# Side-chain replacements in a minibinder against the iron-sulfur subunit of xanthine dehydrogenase

The site on the iron-sulfur subunit of bacterial xanthine dehydrogenase posed a mixed chemical problem. Formed mostly by strands, it interspersed nonpolar side chains with exposed backbone groups and charges of both signs, so a binder had to cover it without leaving polar atoms unpaired. All structures and changes in binding described here were computed, not measured.

Target sequence: MIKTKTLVNLKVNDQDHSIVVKNKETLLYTLRERLNLTGTKKGCESGDCGACTVLLSGKPVTSCVLLTVDCDGKEITTIEGLSQNGKLHPIQKAFIDNGAVQCGYCTPGMILSAKALLDTNKNPTEEEIREAISGNLCRCTGYEKIVKAIKSLSGNDCNS

Starting binder sequence: PSPFYKREIRERVREFMKEFRRRGKRVIKTYYDDDDDDDREELIELMKEFLEREKKKFKKEFKDDLSEEYIEKVMEIMEDILEEILNQ

Structure prediction before any mutation:
Amino acid sequence: MIKTKTLVNLKVNDQDHSIVVKNKETLLYTLRERLNLTGTKKGCESGDCGACTVLLSGKPVTSCVLLTVDCDGKEITTIEGLSQNGKLHPIQKAFIDNGAVQCGYCTPGMILSAKALLDTNKNPTEEEIREAISGNLCRCTGYEKIVKAIKSLSGNDCNS
Amino acid sequence: PSPFYKREIRERVREFMKEFRRRGKRVIKTYYDDDDDDDREELIELMKEFLEREKKKFKKEFKDDLSEEYIEKVMEIMEDILEEILNQ
């Protein structure tokens, strides 16, 4: 019997999911179409633009080029998972306060890349910030406001 | 027999079984969401795999809180729940 479907277990935003997916299905498709988590945006779907960035075991990945079957048993964080009790995460607030949000299409990926950086480097330099978001393209802003927003969180504990 | 367990442990078991039922229904739903032809034998195999994963998860989570006899009884109930869901 040639199987085209696989059972996967994913922990997404601290919630356990058991679902059947196609073997060639991307993580982006699973998040958006099977789990209705549409905060992860569809962009180039070739890994180049970063709009689909999510955290896989705490590390930023382009979900459009990952197979869901390769994520079995792993933890995923999407932008929906940052809010607690309806309140914005400090990173989300910093983006808003610094004018780093325009059309909002690149924003979920940028915020998650920033979270991954700040979780491991509490005082990043501007160069380190620019490197951390280098996989995220934004056509609506100059990157300076995004860098400023991330830098405003330096030296503070933003992981609550 | 139903051993005497603290309320907290009984509530954790109840919550696990509620979530187990929800996850089982989701496996079936996502199997049928695609345009592919139905294959009941394929679904049954996937549900058996799901059941085995859930049994391991339950045993690991409650190994220090429940007797092995009670754990086995709960796992039999899990089998009955999946048969119920499959026949809906």

The 88-residue starting design, which served as the first lead, met the target through its first two helices and the loop between them. Each candidate was built on the current lead and compared with it.

## 1. V27H/K57R

V27H/K57R rendered the binder less potent in the prediction. In helix 1, V27 had rested against target L7 and S18. Histidine extended to I19 and V20 and hydrogen-bonded to S18, but binder T30 lost its bond to the target V20 backbone. In helix 2, K57R gave up a salt bridge with target D16. These losses may have outweighed the gains, which included new hydrogen bonds from binder E42.

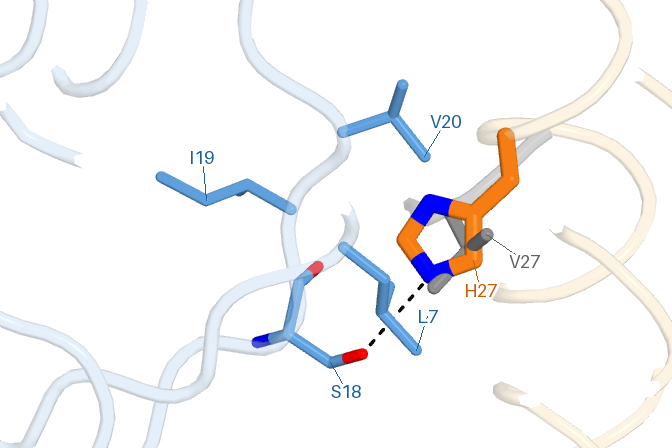
V27H beside target L7, S18, I19 and V20, with the old side chain gray, the new one orange and target residues blue. Only one of the repeated predictions is pictured each time, with dashes for its possible hydrogen bonds; only those that persist from model to model count as bonds in the text.

## 2. E11R/D34A/L46F

The E11R/D34A/L46F variant was predicted to bind more tightly than the current lead. In helix 2, L46 had reached only target V20, whereas phenylalanine also covered K5, T6 and L7. D34A, in the loop, traded contact with target K22 and a salt bridge to R34 for contact with K5. Position 11 made no lasting contact in either form. The ring's wider nonpolar coverage was the likeliest benefit, though it was not isolated. All three replacements were carried forward.

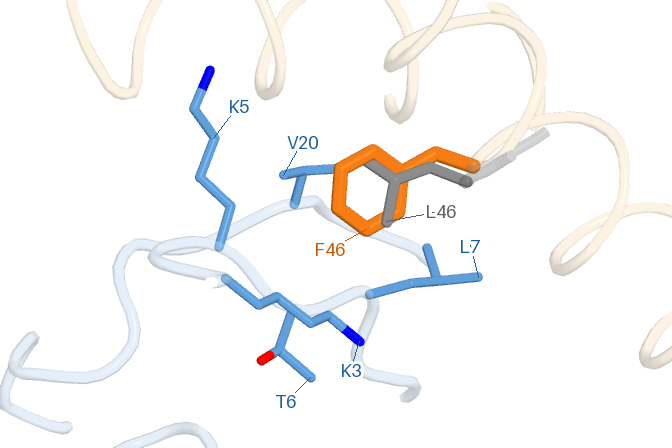
L46F with target K3, K5, T6, L7 and V20.

## 3. R23Y/A34Q/R53Y

Predicted engagement of the target waned with R23Y/A34Q/R53Y. Position 23 stayed against target D16, and Q34 added contact with K22 and a bond to the V20 backbone. In helix 2, however, R53 had bonded to the target L7 backbone and formed a salt bridge with D72, while tyrosine merely lay against N9. Losing that charged anchor plausibly cost more than glutamine supplied.

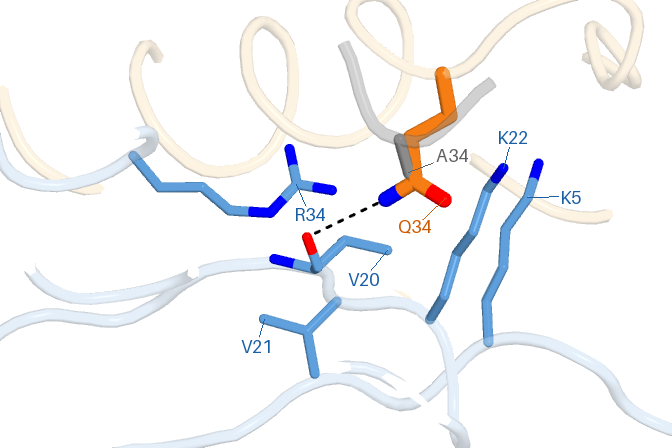
A34Q with target K5, V20, V21, K22 and R34.

## 4. R23N/D33E/A34D

For this binder, R23N/D33E/A34D helped predicted binding. Where R23 had leaned on target D16, asparagine hydrogen-bonded to the backbone at D16 and S18. In helix 1, D33 had only grazed target R34, but the longer glutamate formed a salt bridge with it. The restored D34 paired with target K22 and R34. Matching acids to this basic patch probably contributed, and the candidate became the current lead.

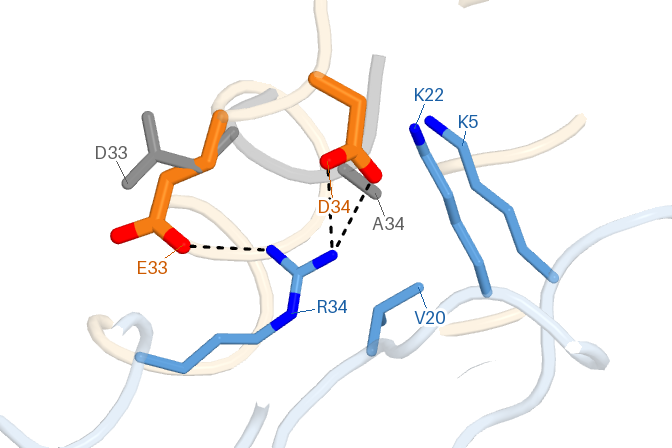
A34D and D33E with target K5, V20, K22 and R34.

## 5. N23M/E33Q/F46Y

N23M/E33Q/F46Y rendered the modelled binder less potent. M23 stayed against target D16 and S18 without asparagine's backbone bonds, and Q33 reduced the salt bridge with target R34 to a hydrogen bond. Y46 bonded to the target K5 backbone but left L7, and binder R53 lost its bond to the L7 backbone. The cost could not be assigned to one replacement.

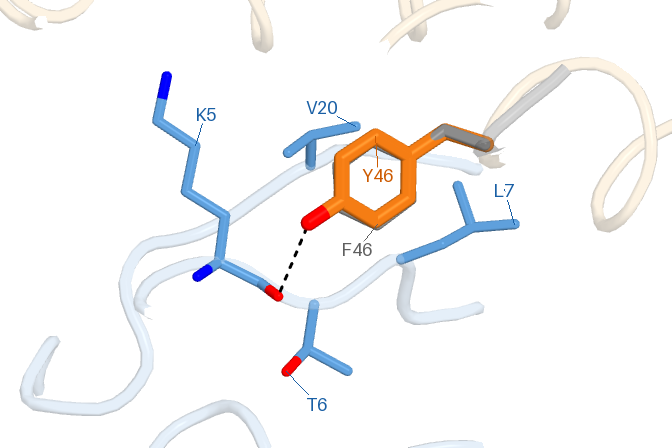
F46Y with target K5, T6, L7 and V20.

## 6. E33Y/F46Y

The E33Y/F46Y variant was expected to bind less tightly than the current lead. Binder Y33 exchanged the salt bridge with target R34 for a hydrogen bond to the target's own E33. Y46 again gained the target K5 backbone and lost L7. This candidate shared both the missing charge and the tyrosine at 46 with the previous one, so either could have been responsible.

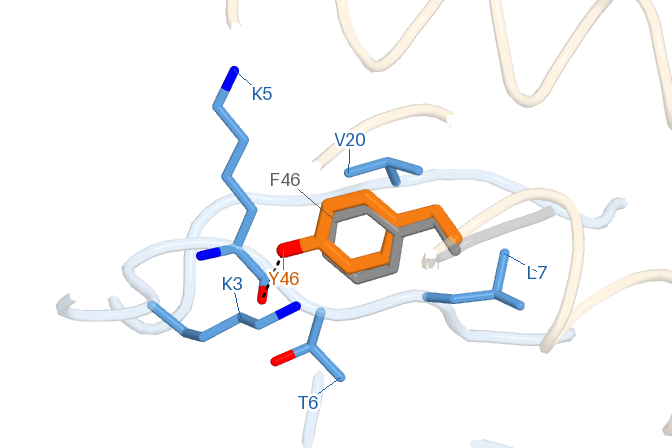
F46Y with target K3, K5, T6, L7 and V20.

## 7. N23M/R26E

With N23M/R26E, computed engagement of the target intensified. M23 gave up asparagine's backbone bonds but lay along target D16, H17 and S18. In helix 1, E26 kept arginine's contacts with target H17 and I19 and added a bond to the S18 backbone. Binder V27 and T30 gained bonds through their own backbones to target S18 and R34, respectively.

Salt bridges from binder D34 to target K22 and from binder K57 to target D16 disappeared, suggesting that a closer fit along the strand mattered more. Both replacements were carried forward.

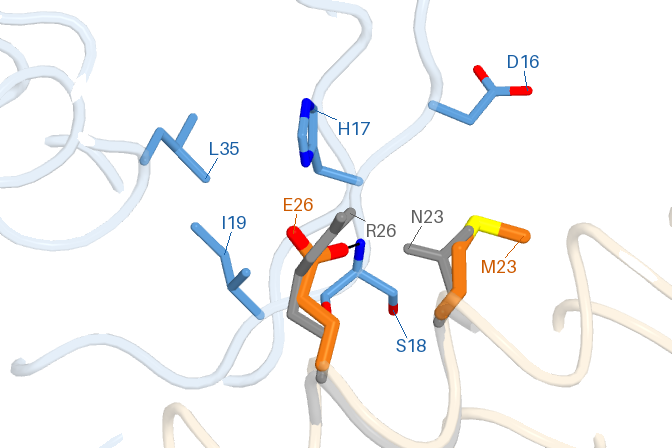
R26E and N23M with target D16, H17, S18, I19 and L35.

## 8. D34P/F46Y/R53K

D34P/F46Y/R53K hindered binding in the model. Proline lost aspartate's contacts with target K22 and R34, and Y46 once more left L7. K53 retained a positive charge but only brushed target L7 and N9, losing the backbone bond and the D72 salt bridge. Arginine's reach and branched hydrogen-bonding group may therefore have mattered beyond its charge.

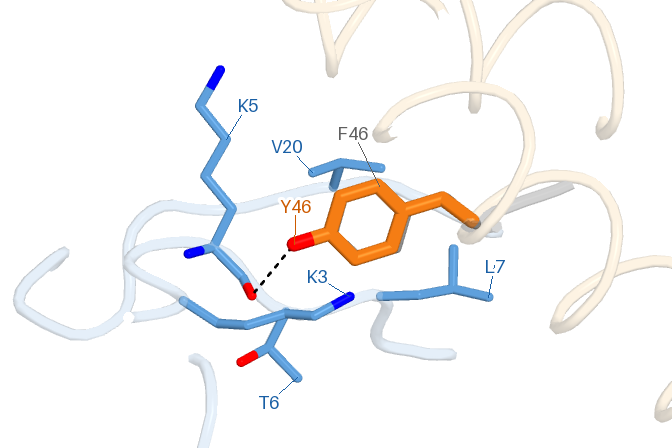
F46Y with target K3, K5, T6, L7 and V20.

## 9. Y5F/D35S

Y5F/D35S left the binder's predicted potency about the same. Neither binder position had made lasting contact, and S35, in the loop, only skimmed target K5. Binder Y31 lost its backbone bond to K5 without evident cost. The current lead was retained.

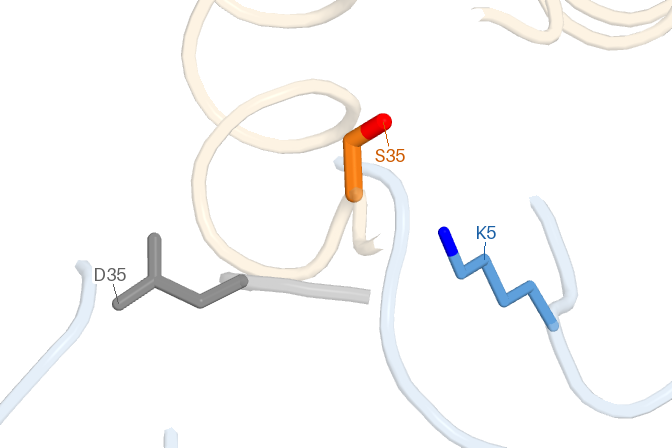
D35S near target K5, with the old binder laid onto the new pose.

## 10. E26Y/T30W/E49L

The E26Y/T30W/E49L variant was predicted to bind far less tightly than the current lead. Y26 lost glutamate's hydrogen bonds and scarcely reached target S18. W30 lay against target I19 and R34 but lacked threonine's bond to the V20 backbone, and binder E33 lost its salt bridge. L49, in helix 2, kept contact with target L7. The bulky rings probably disrupted the close polar fit of helix 1.

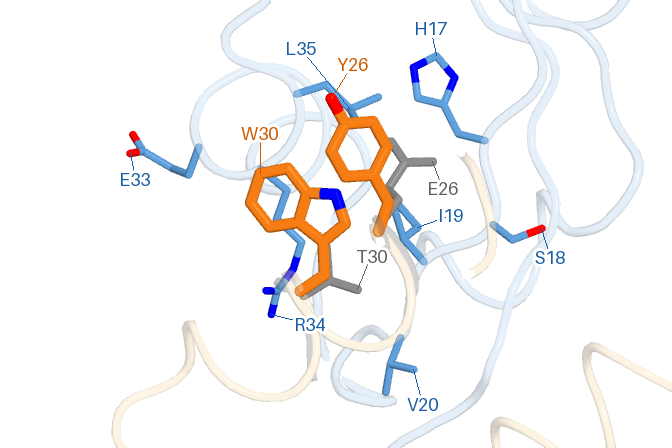
T30W and E26Y with target H17, S18, I19, V20, E33, R34 and L35.

## 11. E49W/R53W/K57E

Predicted engagement waned sharply with E49W/R53W/K57E, and no reliable bound arrangement emerged. In the current lead, E49 and R53 had met target L7, R53 had paired with D72, and K57 had lain just within reach of D16. Crowding by the tryptophans and loss of positive charge near target acids were possible causes, but no new contacts could be examined.

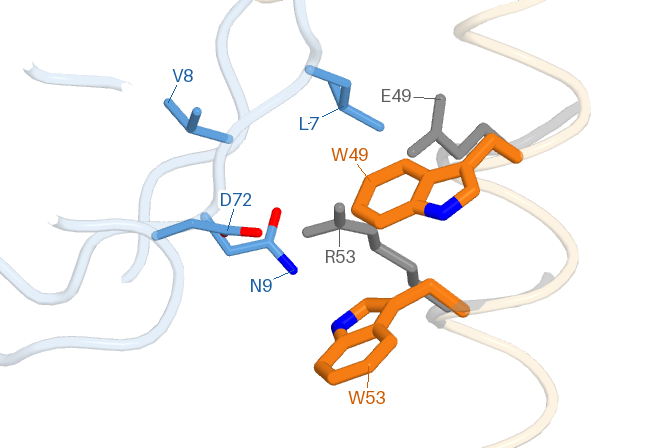
R53W and E49W near target L7, V8, N9 and D72, with the variant laid onto the earlier design's pose.

## 12. D38N/K48R/M75F

D38N/K48R/M75F was roughly binding-neutral in the prediction. These positions, in the loop, helix 2 and helix 3, had no persistent target contact, and only N38 came to brush target K5. Binder T30 lost its backbone bond to target R34, apparently with little consequence. The replacements were not kept.

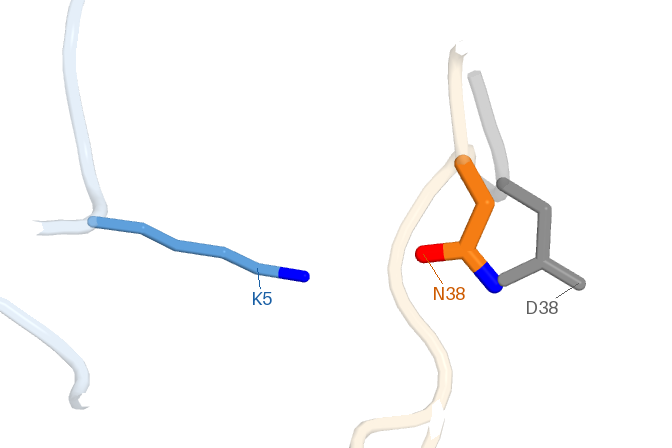
D38N near target K5.

## 13. M23F/E26Q/F50M

M23F/E26Q/F50M rendered the binder far less potent in the model, and its pose shifted. F23 left target D16, H17 and S18 for L7, while Q26 bonded to the V20 backbone instead of H17 and S18. In helix 2, M50 lost phenylalanine's contact with target S18. Binder R22 also released target Q15 and D16. Helix 1 appeared to have slipped into a less suitable position along the strand.

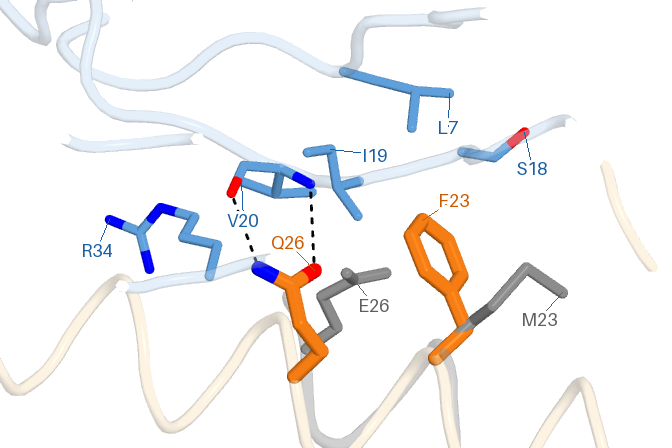
E26Q and M23F with target L7, S18, I19, V20 and R34, the old binder laid onto the new pose.

## 14. E26D/Y31E/E49K

The E26D/Y31E/E49K variant was computed to bind far less tightly than the current lead. D26 kept the charge but lost the bonds to target H17 and S18, probably because it was too short. In helix 1, E31 exchanged tyrosine's packing against target K5 for a salt bridge. K49 left target L7 and approached the like-charged K3. Binder V27, T30 and R53 each lost a hydrogen bond as well.

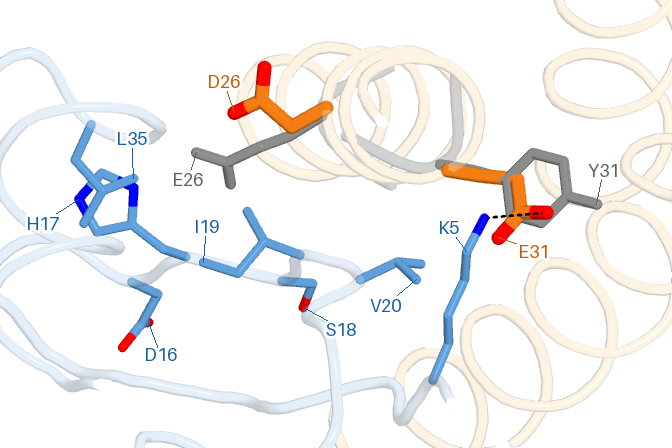
E26D and Y31E with target K5, D16, H17, S18, I19, V20 and L35.

## 15. T30I/D34Y/F46Q

Modelled engagement fell steeply with T30I/D34Y/F46Q, and the binder could not be placed with confidence. The replacements removed the threonine hydroxyl near the target V20 backbone, an acid paired with target R34, and the ring covering target K5 to L7 and V20. Any of these losses could have contributed.

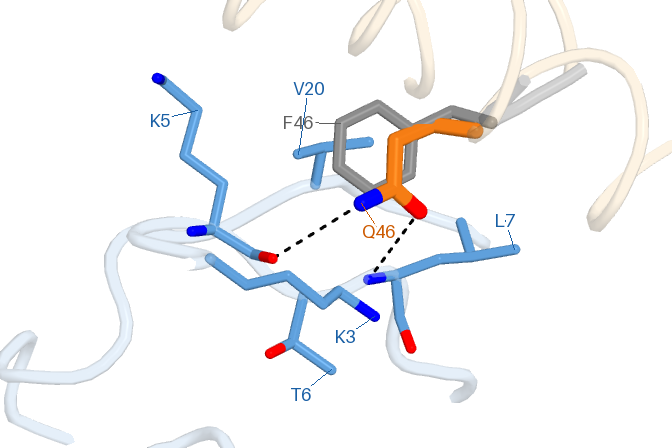
F46Q with target K3, K5, T6, L7 and V20.

## 16. M23I/E26G/R53L

For this binder, M23I/E26G/R53L greatly hindered predicted binding. I23 preserved methionine's contacts, but G26 had no side chain to bond with target H17 and S18, and glycine also tends to destabilize helices. L53 lost the links to target L7 and D72 and only grazed N9. Recovery of the salt bridge from binder K57 to target D16 evidently did not compensate.

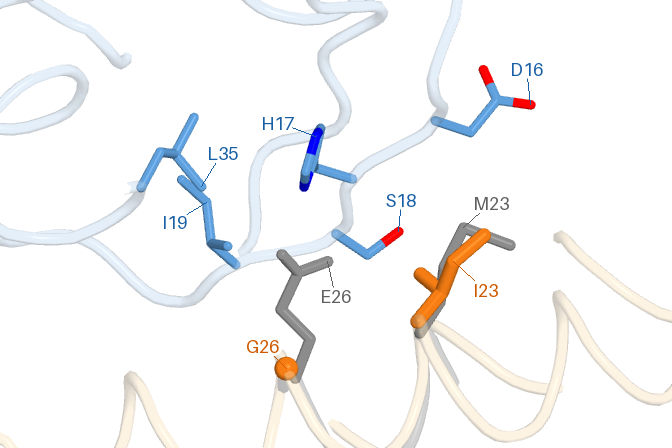
M23I and E26G with target D16, H17, S18, I19 and L35.

## 17. R22V/F46A/E49R

R22V/F46A/E49R was predicted to render the binder far less potent, and it yielded no dependable pose. In helix 1, R22 had rested against target Q15 and bonded to the D16 backbone, which valine's side chain could not do. F46A removed the aromatic ring, and E49R introduced positive charge where lysine had earlier approached target K3. These explanations remained inferences from the current lead.

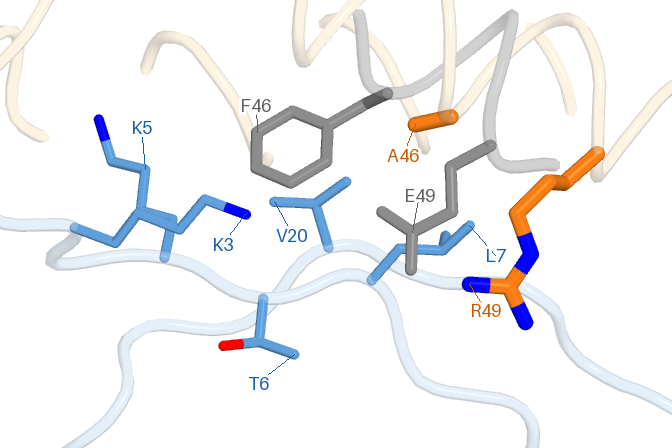
F46A and E49R with target K3, K5, T6, L7 and V20.

## The final design and what the target favored

Candidate 7 was the best overall and was predicted to bind far more tightly than the starting design, with a confidently modelled interface. It carried E11R/R23M/R26E/D33E/L46F, with D34 restored.

Final binder sequence: PSPFYKREIRRRVREFMKEFRRMGKEVIKTYYEDDDDDDREELIEFMKEFLEREKKKFKKEFKDDLSEEYIEKVMEIMEDILEEILNQ

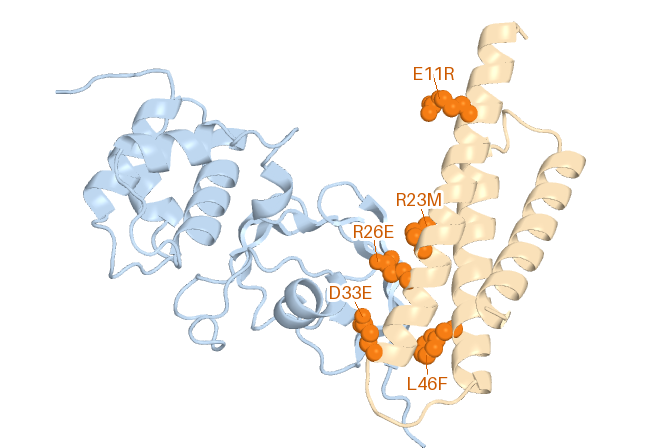
The final complex, with the target pale blue, the binder pale orange and side chains differing from the start as orange spheres.

Because replacements were always combined, the preferences at single positions were inferred. Along target Q15 to V20, the predictions favored a close-fitting helix 1, with R22, E26 and T30 hydrogen-bonding to the target backbone and M23 and V27 supplying nonpolar contact. Every candidate that replaced E26, whether with a shorter, bulkier or neutral residue, fared far worse.

Over target K5, L7, S18 and V20, the predictions favored the rings of binder Y31, F46 and F50. Tyrosine at 46 consistently lost contact with L7. At the edges, they favored acids at binder 33 and 34 facing target R34, and arginine at 53 joining the target L7 backbone to D72.

The features to avoid, according to the predictions, were bulky replacements at binder 26 and 30, positive charge at 49 and loss of the arginine at 53. Replacements at the periphery or away from the interface made little predicted difference on their own.